# A nanobody against a WG repeat-containing protein: notes on the interface

An arginine on one strand gives this site its character: a positive charge set in a surface made largely of aromatic and other greasy side chains. The target is a WG repeat-containing protein from Candidatus Wildermuthbacteria, and the binder is a nanobody. Nobody measured binding; the structures and the effects described here all come from a structure prediction model.

Target sequence: MSSELLAQYDSVDRFFDGFARVKKKDKEFHICPDGTPAYKERYDCVSPVFSPEGLAWVREAGQWFHIRRDGKPAYTERYDSVGPFFQGRALVRKGGSYFRITPDGKPVE

Starting binder: QVQLVESGGGLVQAGGSLRLSCVVSGSISYINNMGWYRQAPGKQRELVAAILVAGDPAYVDSVKGRFTISKDNAKKTVYLQMNSLKPEDTADYFCNLDIYNRGLRSVWGQGTQVTVSS

Residues are numbered sequentially along each chain, not by an antibody scheme. The arginine is the target's Arg93. In the starting model the binder's Asp56, in the second binding loop (CDR2), formed a salt bridge with it and a hydrogen bond to the target's Ser81. Nearby, the binder's Leu52 lay among the target's Ser81, Val82, Leu91 and Tyr98.

## CDR2 along the target's strands

The first edit was threonine in place of Val53. The valine sat in CDR2 against the target's Trp57 and Trp64, and its backbone paired with that of Val82. For this variant, the predicted binding affinity held steady, and the starting binder remained the running best. Threonine kept the backbone pairing and added side-chain hydrogen bonds to Trp57 and to the backbone of Val82, but lost its contact with Trp64. Polar gains probably offset the lost greasy contact.

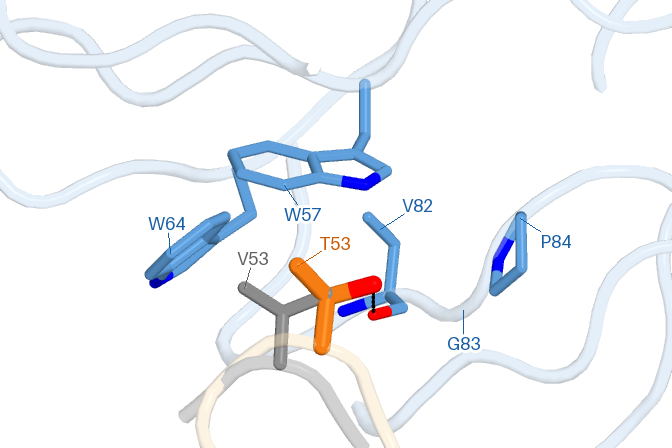
Threonine (orange) in place of the binder's Val53 (gray), with the target's Trp57, Trp64, Val82, Gly83 and Pro84 in blue. Only one of the repeated predictions is pictured each time, with dashes for its possible hydrogen bonds; the discussion ignores those that don't recur across predictions.

Next came serine in place of Ala58, a CDR2 residue resting on the target's Leu91 and Tyr98. There was reason to expect that this edit made binding to the target much weaker, so it was dropped. The model found no dependable placement for the variant. The likely reason is polarity: serine is nearly as small as alanine, but it brings a hydroxyl to a greasy spot.

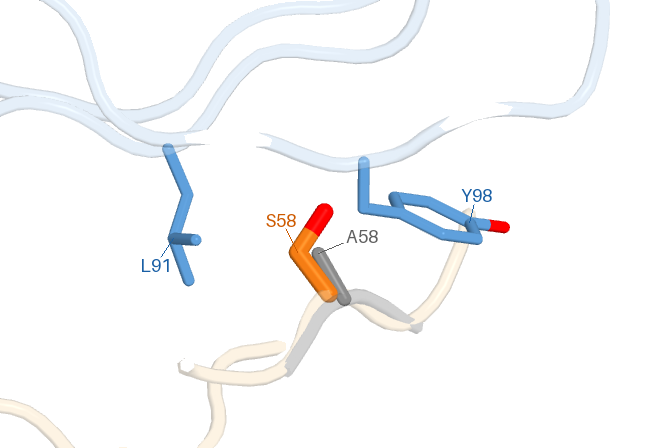
Serine in place of the binder's Ala58, laid onto the earlier design's pose, with the target's Leu91 and Tyr98.

The third variant carried isoleucine in place of Pro57, whose backbone made a hydrogen bond to the target's Tyr98. The binder with this edit was predicted to bind the target as avidly as the running best, which stayed in place. The bond to Tyr98 survived, as might be expected of a contact that doesn't use the side chain. Val53 lost its backbone pairing with Val82, while Asp56 and Tyr100 gained contacts with Ser81 and Val49.

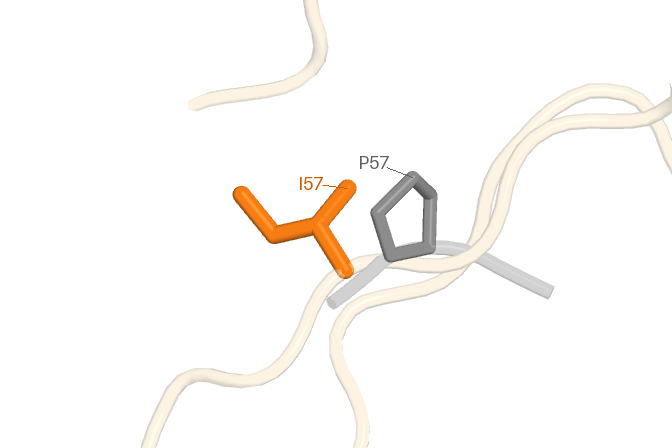
Isoleucine in place of the binder's Pro57, with no target residue close enough to be drawn.

## CDR1 and CDR3 over the target's loops

Four edits then came together: alanine in place of Asn32, threonine in place of Val53, lysine in place of Asp98 and phenylalanine in place of Leu104. Asn32, in CDR1, only grazed the target's Ser47; Val53 had its tryptophan and Val82 contacts; Asp98, in CDR3, had no steady partner; Leu104, also in CDR3, touched Val49. In this variant, the binder's predicted hold on the target was stronger, and it became the running best. Ala32 now met Pro84, Lys98 lay along Phe86, and Phe104 spread over Val49, Ser51, Pro52 and Phe86. Broader greasy contact is a plausible reason. The threonine alone had been neutral, but the other edits can't be separated.

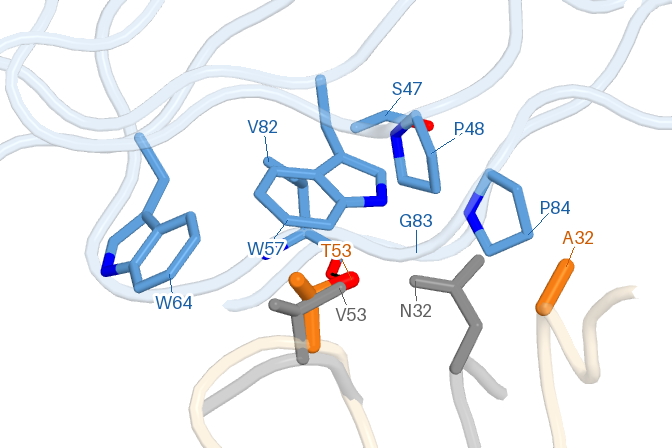
Threonine in place of Val53 and alanine in place of Asn32 in the binder, with target residues including Ser47, Trp57, Trp64, Val82 and Pro84.

The next variant paired glutamate in place of Tyr30 with glutamate in place of Asp56. Tyr30, in CDR1, leaned on the target's Pro48 and Val49; Asp56 held Ser81 and Arg93. Record for the paired glutamates. Predicted outcome: large loss of affinity. The running best was kept, and no reliable pose emerged. Putting a charge where an aromatic ring met greasy residues may have hurt, but the longer acid at position 56 could equally be at fault.

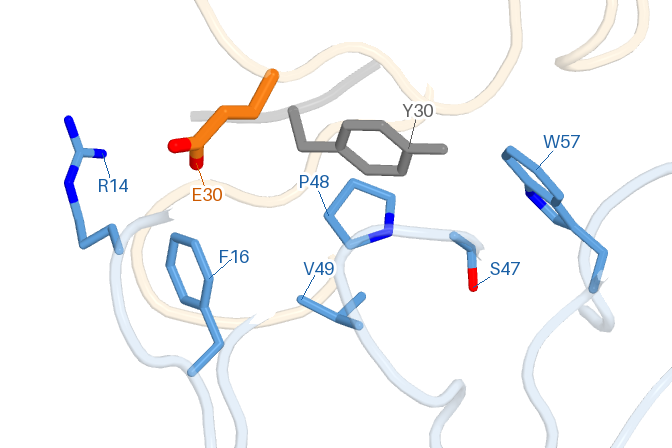
Glutamate in place of the binder's Tyr30, with target residues including Arg14, Phe16, Pro48 and Val49.

## The middle of CDR2 and its neighbors

Methionine in place of Leu52 was tried with arginine in place of Thr53. Leu52 touched the target's Ser81, Leu91 and Tyr98; Thr53 touched both tryptophans and held Val82 through its backbone and side chain. Binding verdict, both edits in the binder: much worsened, by prediction, and neither was carried forward. Met52 kept Leu91 and met Val82. Arg53 still lay against the tryptophans but lost both kinds of bond to Val82, and Asp56 lost its bond to Ser81. Arginine's bulk and charge probably suited this spot poorly, though the methionine may have contributed.

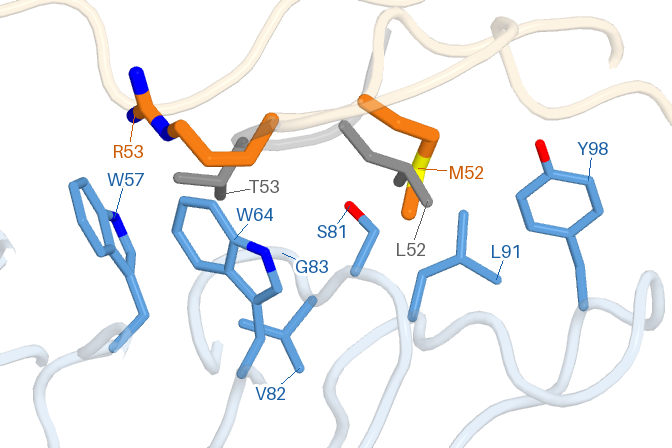
Methionine in place of Leu52 and arginine in place of Thr53 in the binder, with target residues including Trp57, Trp64, Val82, Leu91 and Tyr98.

Arginine in place of Tyr59 was tested alone. This CDR2 tyrosine only brushed the target's Tyr98. For this variant, the predicted affinity was essentially unchanged, and the running best stood. Arg59 found no steady partner, which fits a side chain at the margin. Thr53 also lost its hydrogen bonds to Val82, and Pro57 its bond to Tyr98; the contacts don't show why this cost nothing.

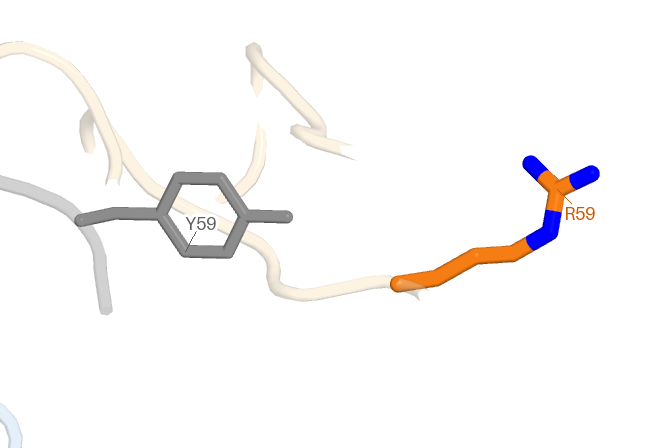
Arginine in place of the binder's Tyr59, with the old binder laid onto the new pose and no target residue close enough to be drawn.

Another variant combined lysine in place of Tyr30, serine in place of Thr53, tryptophan in place of Tyr59 and asparagine in place of Ser106. The old residues touched, in turn, Pro48 and Val49; the tryptophans and Val82; the edge of Tyr98; and Phe86. There was reason to expect that the four edits together made binding much weaker, and the running best was retained. The pose was lost. Lysine's charge against greasy Pro48 and Val49 is one possible cause among four.

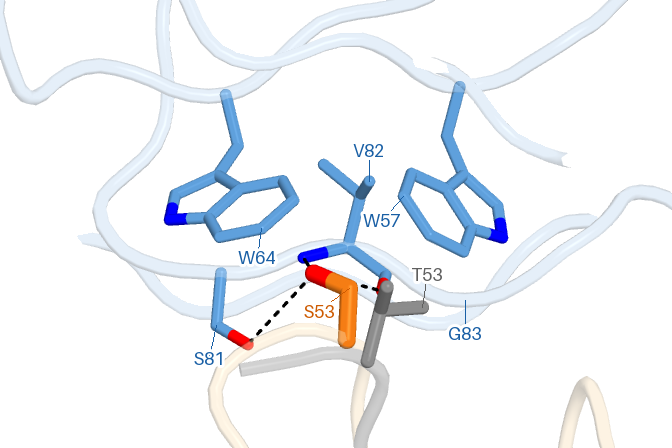
Serine in place of the binder's Thr53, with the target's Trp57, Trp64, Ser81, Val82 and Gly83.

The following set was tryptophan in place of Tyr30, asparagine in place of Leu52, threonine in place of Ala54 and arginine in place of Tyr100. Tyr30 and Leu52 had the contacts already described. Ala54 touched Trp64, and Tyr100, in CDR3, lay against Phe16, Asp17 and Val49 with a hydrogen bond to Asp17. The binder with these edits was predicted to bind far less avidly than the running best, so all four were set aside. With no trustworthy pose, blame can't be assigned; polar asparagine in Leu52's greasy surroundings is one suspect.

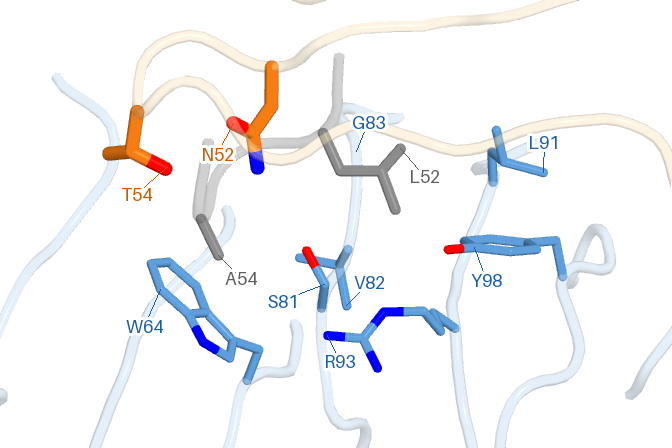
Asparagine in place of Leu52 and threonine in place of Ala54 in the binder, laid onto the earlier design's pose, with target residues including Trp64, Leu91, Arg93 and Tyr98.

## The CDR3 tip and the CDR2 turn

Methionine in place of Phe104 was a single edit. The phenylalanine covered the target's Val49, Ser51, Pro52 and Phe86. In this variant, the binder's predicted hold on the target was stronger, and methionine was carried forward. It kept all those contacts except Val49. Elsewhere Tyr30 reached Phe16 and the backbone of Ala54 bonded to Ser81, but Asp56 lost its bonds to Ser81 and Arg93. Methionine's flexible, greasy chain may fit better here, though the mixed contacts don't settle it.

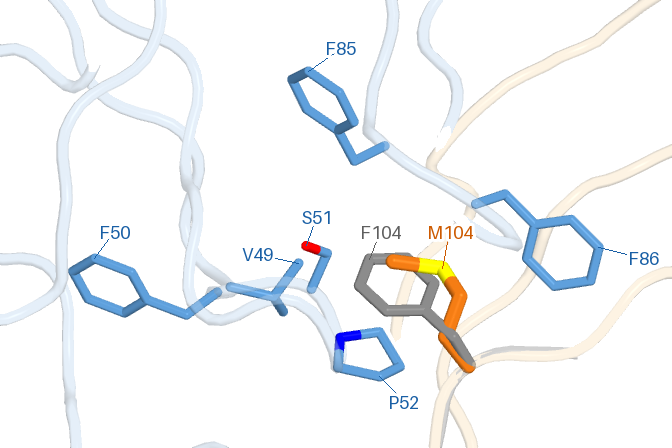
Methionine in place of the binder's Phe104, with target residues including Val49, Ser51, Pro52 and Phe86.

Glutamate in place of Ala54 followed. The alanine touched Trp64, and its backbone bonded to Ser81 and Arg93. Record for this glutamate. Predicted outcome: a plain loss of affinity, leaving the running best unchanged. Glu54 formed a salt bridge with the target's Arg59 and stayed on Trp64, while Asp56 recovered its salt bridge with Arg93. The alanine's backbone bonds were gone, which may explain part of the loss.

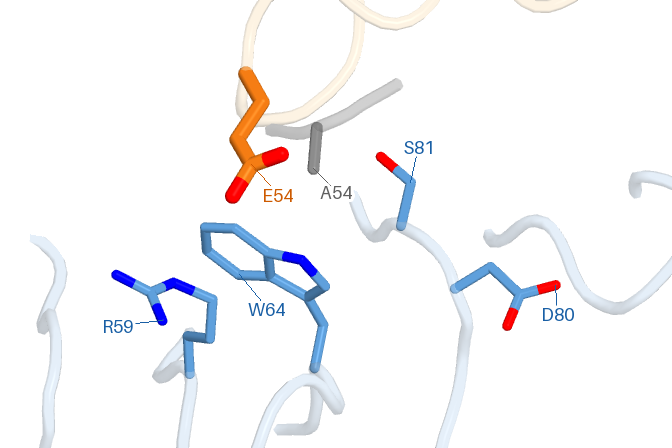
Glutamate in place of the binder's Ala54, with the target's Arg59, Trp64, Asp80 and Ser81.

Four edits came next: threonine in place of Tyr30, methionine in place of Ala58, isoleucine in place of Tyr59 and serine in place of Lys98. Tyr30 now touched Phe16, Pro48 and Val49; Ala58 met Tyr98, Tyr59 skimmed it, and Lys98 lay on Phe86. Binding verdict, the four edits in the binder: much worsened, as modelled, and none was kept. No firm pose was found. Loss of the aromatic ring at position 30 may have mattered, but the set doesn't isolate it.

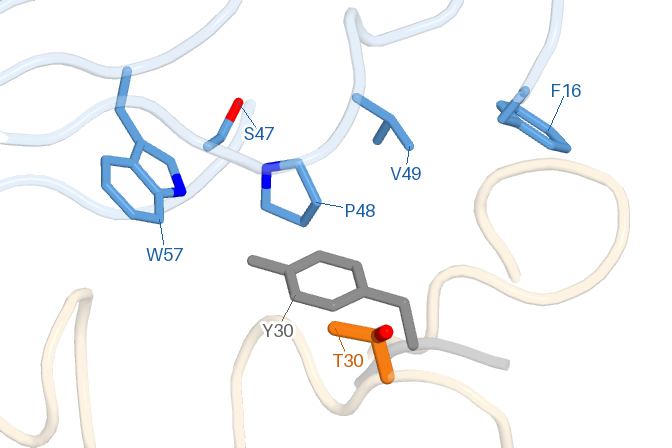
Threonine in place of the binder's Tyr30, with target residues including Phe16, Pro48, Val49 and Trp57.

Aspartate in place of Gly55 was then tried alone. This glycine, in the CDR2 turn, just reached Arg93. For this variant, the predicted binding affinity improved, and aspartate joined the running best. Asp55 itself had no steady contact, but the neighboring Asp56 regained its bonds to Ser81 and Arg93, while Ala54 lost contacts with Trp64 and Ser81. The benefit may be indirect, through Asp56; the contacts alone don't prove it.

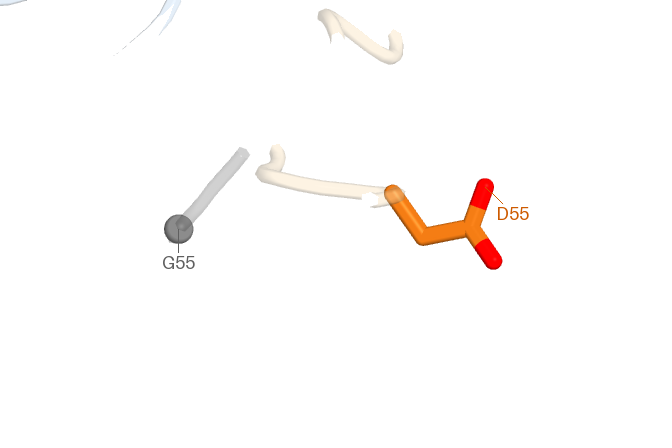
Aspartate in place of the binder's Gly55, with the old binder laid onto the new pose and no target residue close enough to be drawn.

## All three loops around Arg93 and the greasy surface

One variant joined serine in place of Tyr30, phenylalanine in place of Leu52, glutamate in place of Asp56 and proline in place of Met104. Tyr30 and Met104 held the loop contacts described above, Leu52 lay among Ser81, Val82, Leu91 and Val92, and Asp56 held Ser81 and Arg93. There was reason to expect that this combination made binding much weaker, and it was rejected. No stable placement was predicted. Several well-used contacts were disturbed at once, so no single cause stands out.

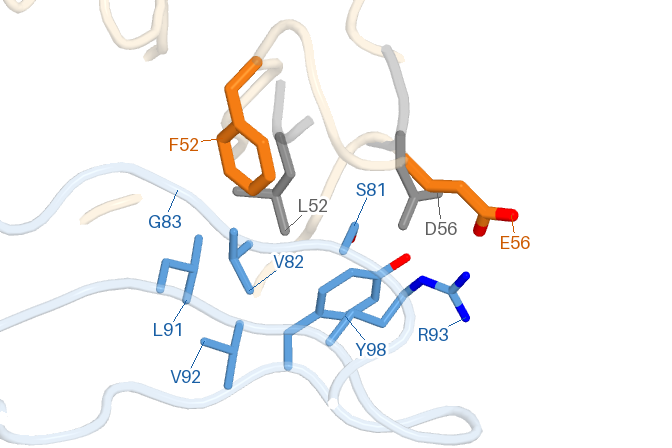
Phenylalanine in place of Leu52 and glutamate in place of Asp56 in the binder, laid onto the earlier design's pose, with target residues including Ser81, Leu91, Val92 and Arg93.

Another joined lysine in place of Ser29, aspartate in place of Leu52, glutamine in place of Asp56 and glycine in place of Arg105. Ser29, in CDR1, bonded to the target's Arg14 and touched Phe16; Leu52 and Asp56 were placed as before; Arg105 only skirted Phe86. The binder with these edits was predicted to bind far less avidly than the running best, which stayed. The pose failed again. A charge in Leu52's greasy setting and a neutral residue facing Arg93 are both reasonable suspects.

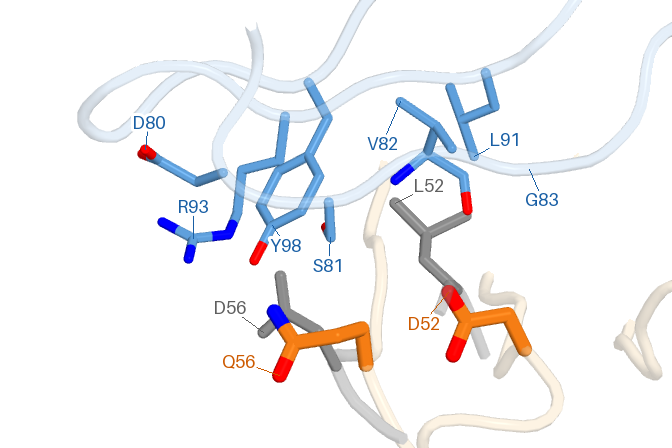
Aspartate in place of Leu52 and glutamine in place of Asp56 in the binder, laid onto the earlier design's pose, with target residues including Ser81, Leu91, Arg93 and Tyr98.

Arginine in place of Ser29 was paired with glycine in place of Ala54, which by now only grazed Trp64. In this variant, the binder's predicted hold on the target was stronger, and both edits were carried forward. Arg29 touched Phe16 and bonded to the backbone of Phe15, despite lying near the like-charged Arg14. Gly54 grazed Trp64 much as alanine had. The arginine's longer reach is the likelier source of the gain, but the pair was never split.

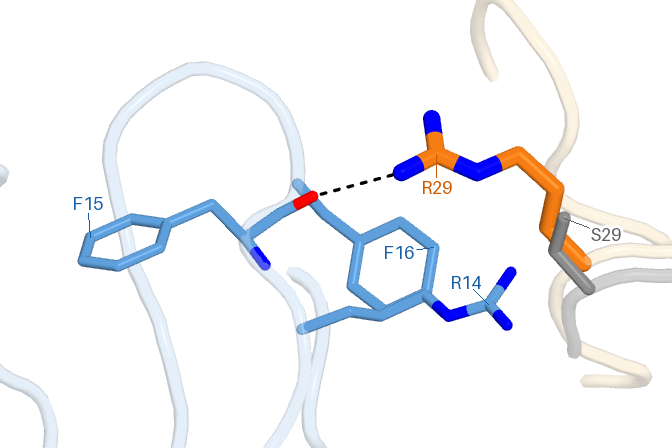
Arginine in place of the binder's Ser29, with the target's Arg14, Phe15 and Phe16.

Valine in place of Thr53 was tried with leucine in place of Tyr59. Thr53 touched both tryptophans and Val82, and bonded to Val82 through backbone and side chain; Tyr59 still skimmed Tyr98. Record for this pair. Predicted outcome: a plain loss of affinity, with the running best retained. Val53 kept the tryptophans and the backbone pairing but, lacking a hydroxyl, lost the side-chain bond. That may be the reason, though the reverse swap was neutral in the starting binder and the leucine was present too.

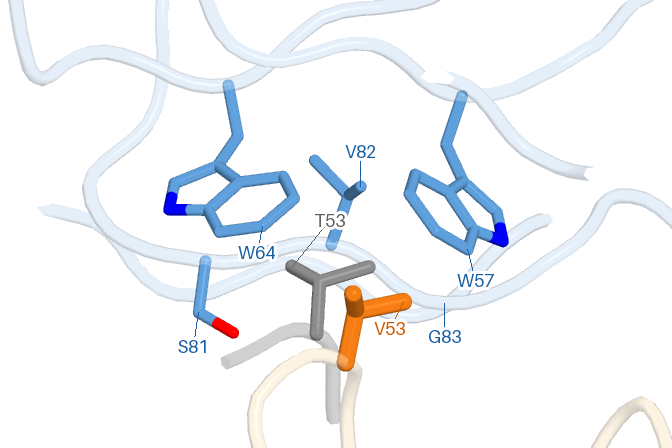
Valine in place of the binder's Thr53, with the target's Trp57, Trp64, Ser81, Val82 and Gly83.

Finally, lysine in place of Tyr30 was tested alone, against a tyrosine resting on Phe16, Pro48 and Val49. Binding verdict, this lysine in the binder: much worsened, by prediction, and not adopted. Lys30 kept only Pro48 and sat near the target's like-charged Arg21. Losing the aromatic ring and gaining a poorly placed charge probably explain the drop.

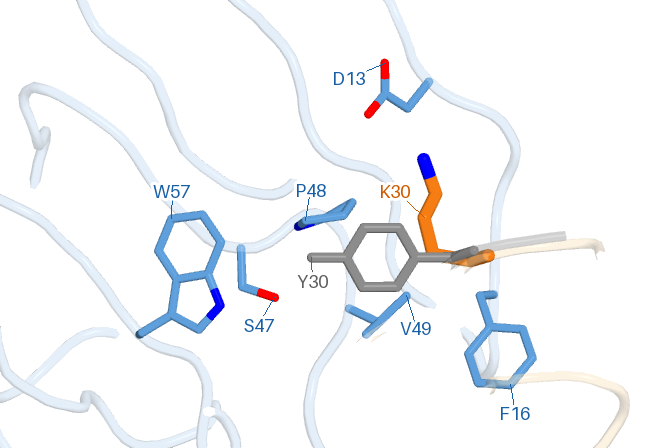
Lysine in place of the binder's Tyr30, with target residues including Asp13, Phe16, Pro48 and Val49.

The overall best was therefore the variant that added Arg29 and Gly54, on top of Ala32, Thr53, Asp55, Lys98 and Met104. It was predicted to bind far better than the starting binder.

Final binder: QVQLVESGGGLVQAGGSLRLSCVVSGSIRYIANMGWYRQAPGKQRELVAAILTGDDPAYVDSVKGRFTISKDNAKKTVYLQMNSLKPEDTADYFCNLKIYNRGMRSVWGQGTQVTVSS

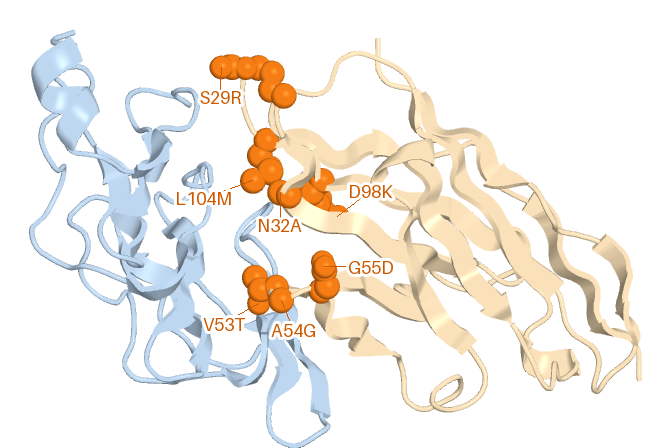
The whole final complex, target in pale blue and binder in pale orange, with side chains that differ from the start as orange spheres.

## What this target wants from a binder

The predictions favor an aromatic residue at binder position 30, against the target's Phe16, Pro48 and Val49. Tyrosine served there; lysine alone was predicted to be very costly, and every other replacement came only within failing sets. Position 58 favors small, greasy alanine over serine beside Leu91 and Tyr98. Position 104 favors flexible, greasy methionine over phenylalanine, against Ser51, Pro52 and Phe86.

Position 53 appears to want a small side chain between the tryptophans and Val82. Threonine and valine were equal at first, and arginine failed alongside another edit. At position 54, small residues look safer than glutamate. Aspartate at 55 is favored even without a direct contact.

Leu52 and Asp56 look important, one for its greasy setting and the other for Arg93 and Ser81, but both were changed only in company, so that advice is tentative. So is the case for Arg29, Ala32 and Lys98, which arrived within winning sets. Positions 57 and 59 seem tolerant, since single edits there changed little. Above all, the predictions advise against placing charge or extra polarity where the binder meets the greasy surface, unless a clear partner is in reach, and even a new salt bridge, as at position 54, is no guarantee of a gain.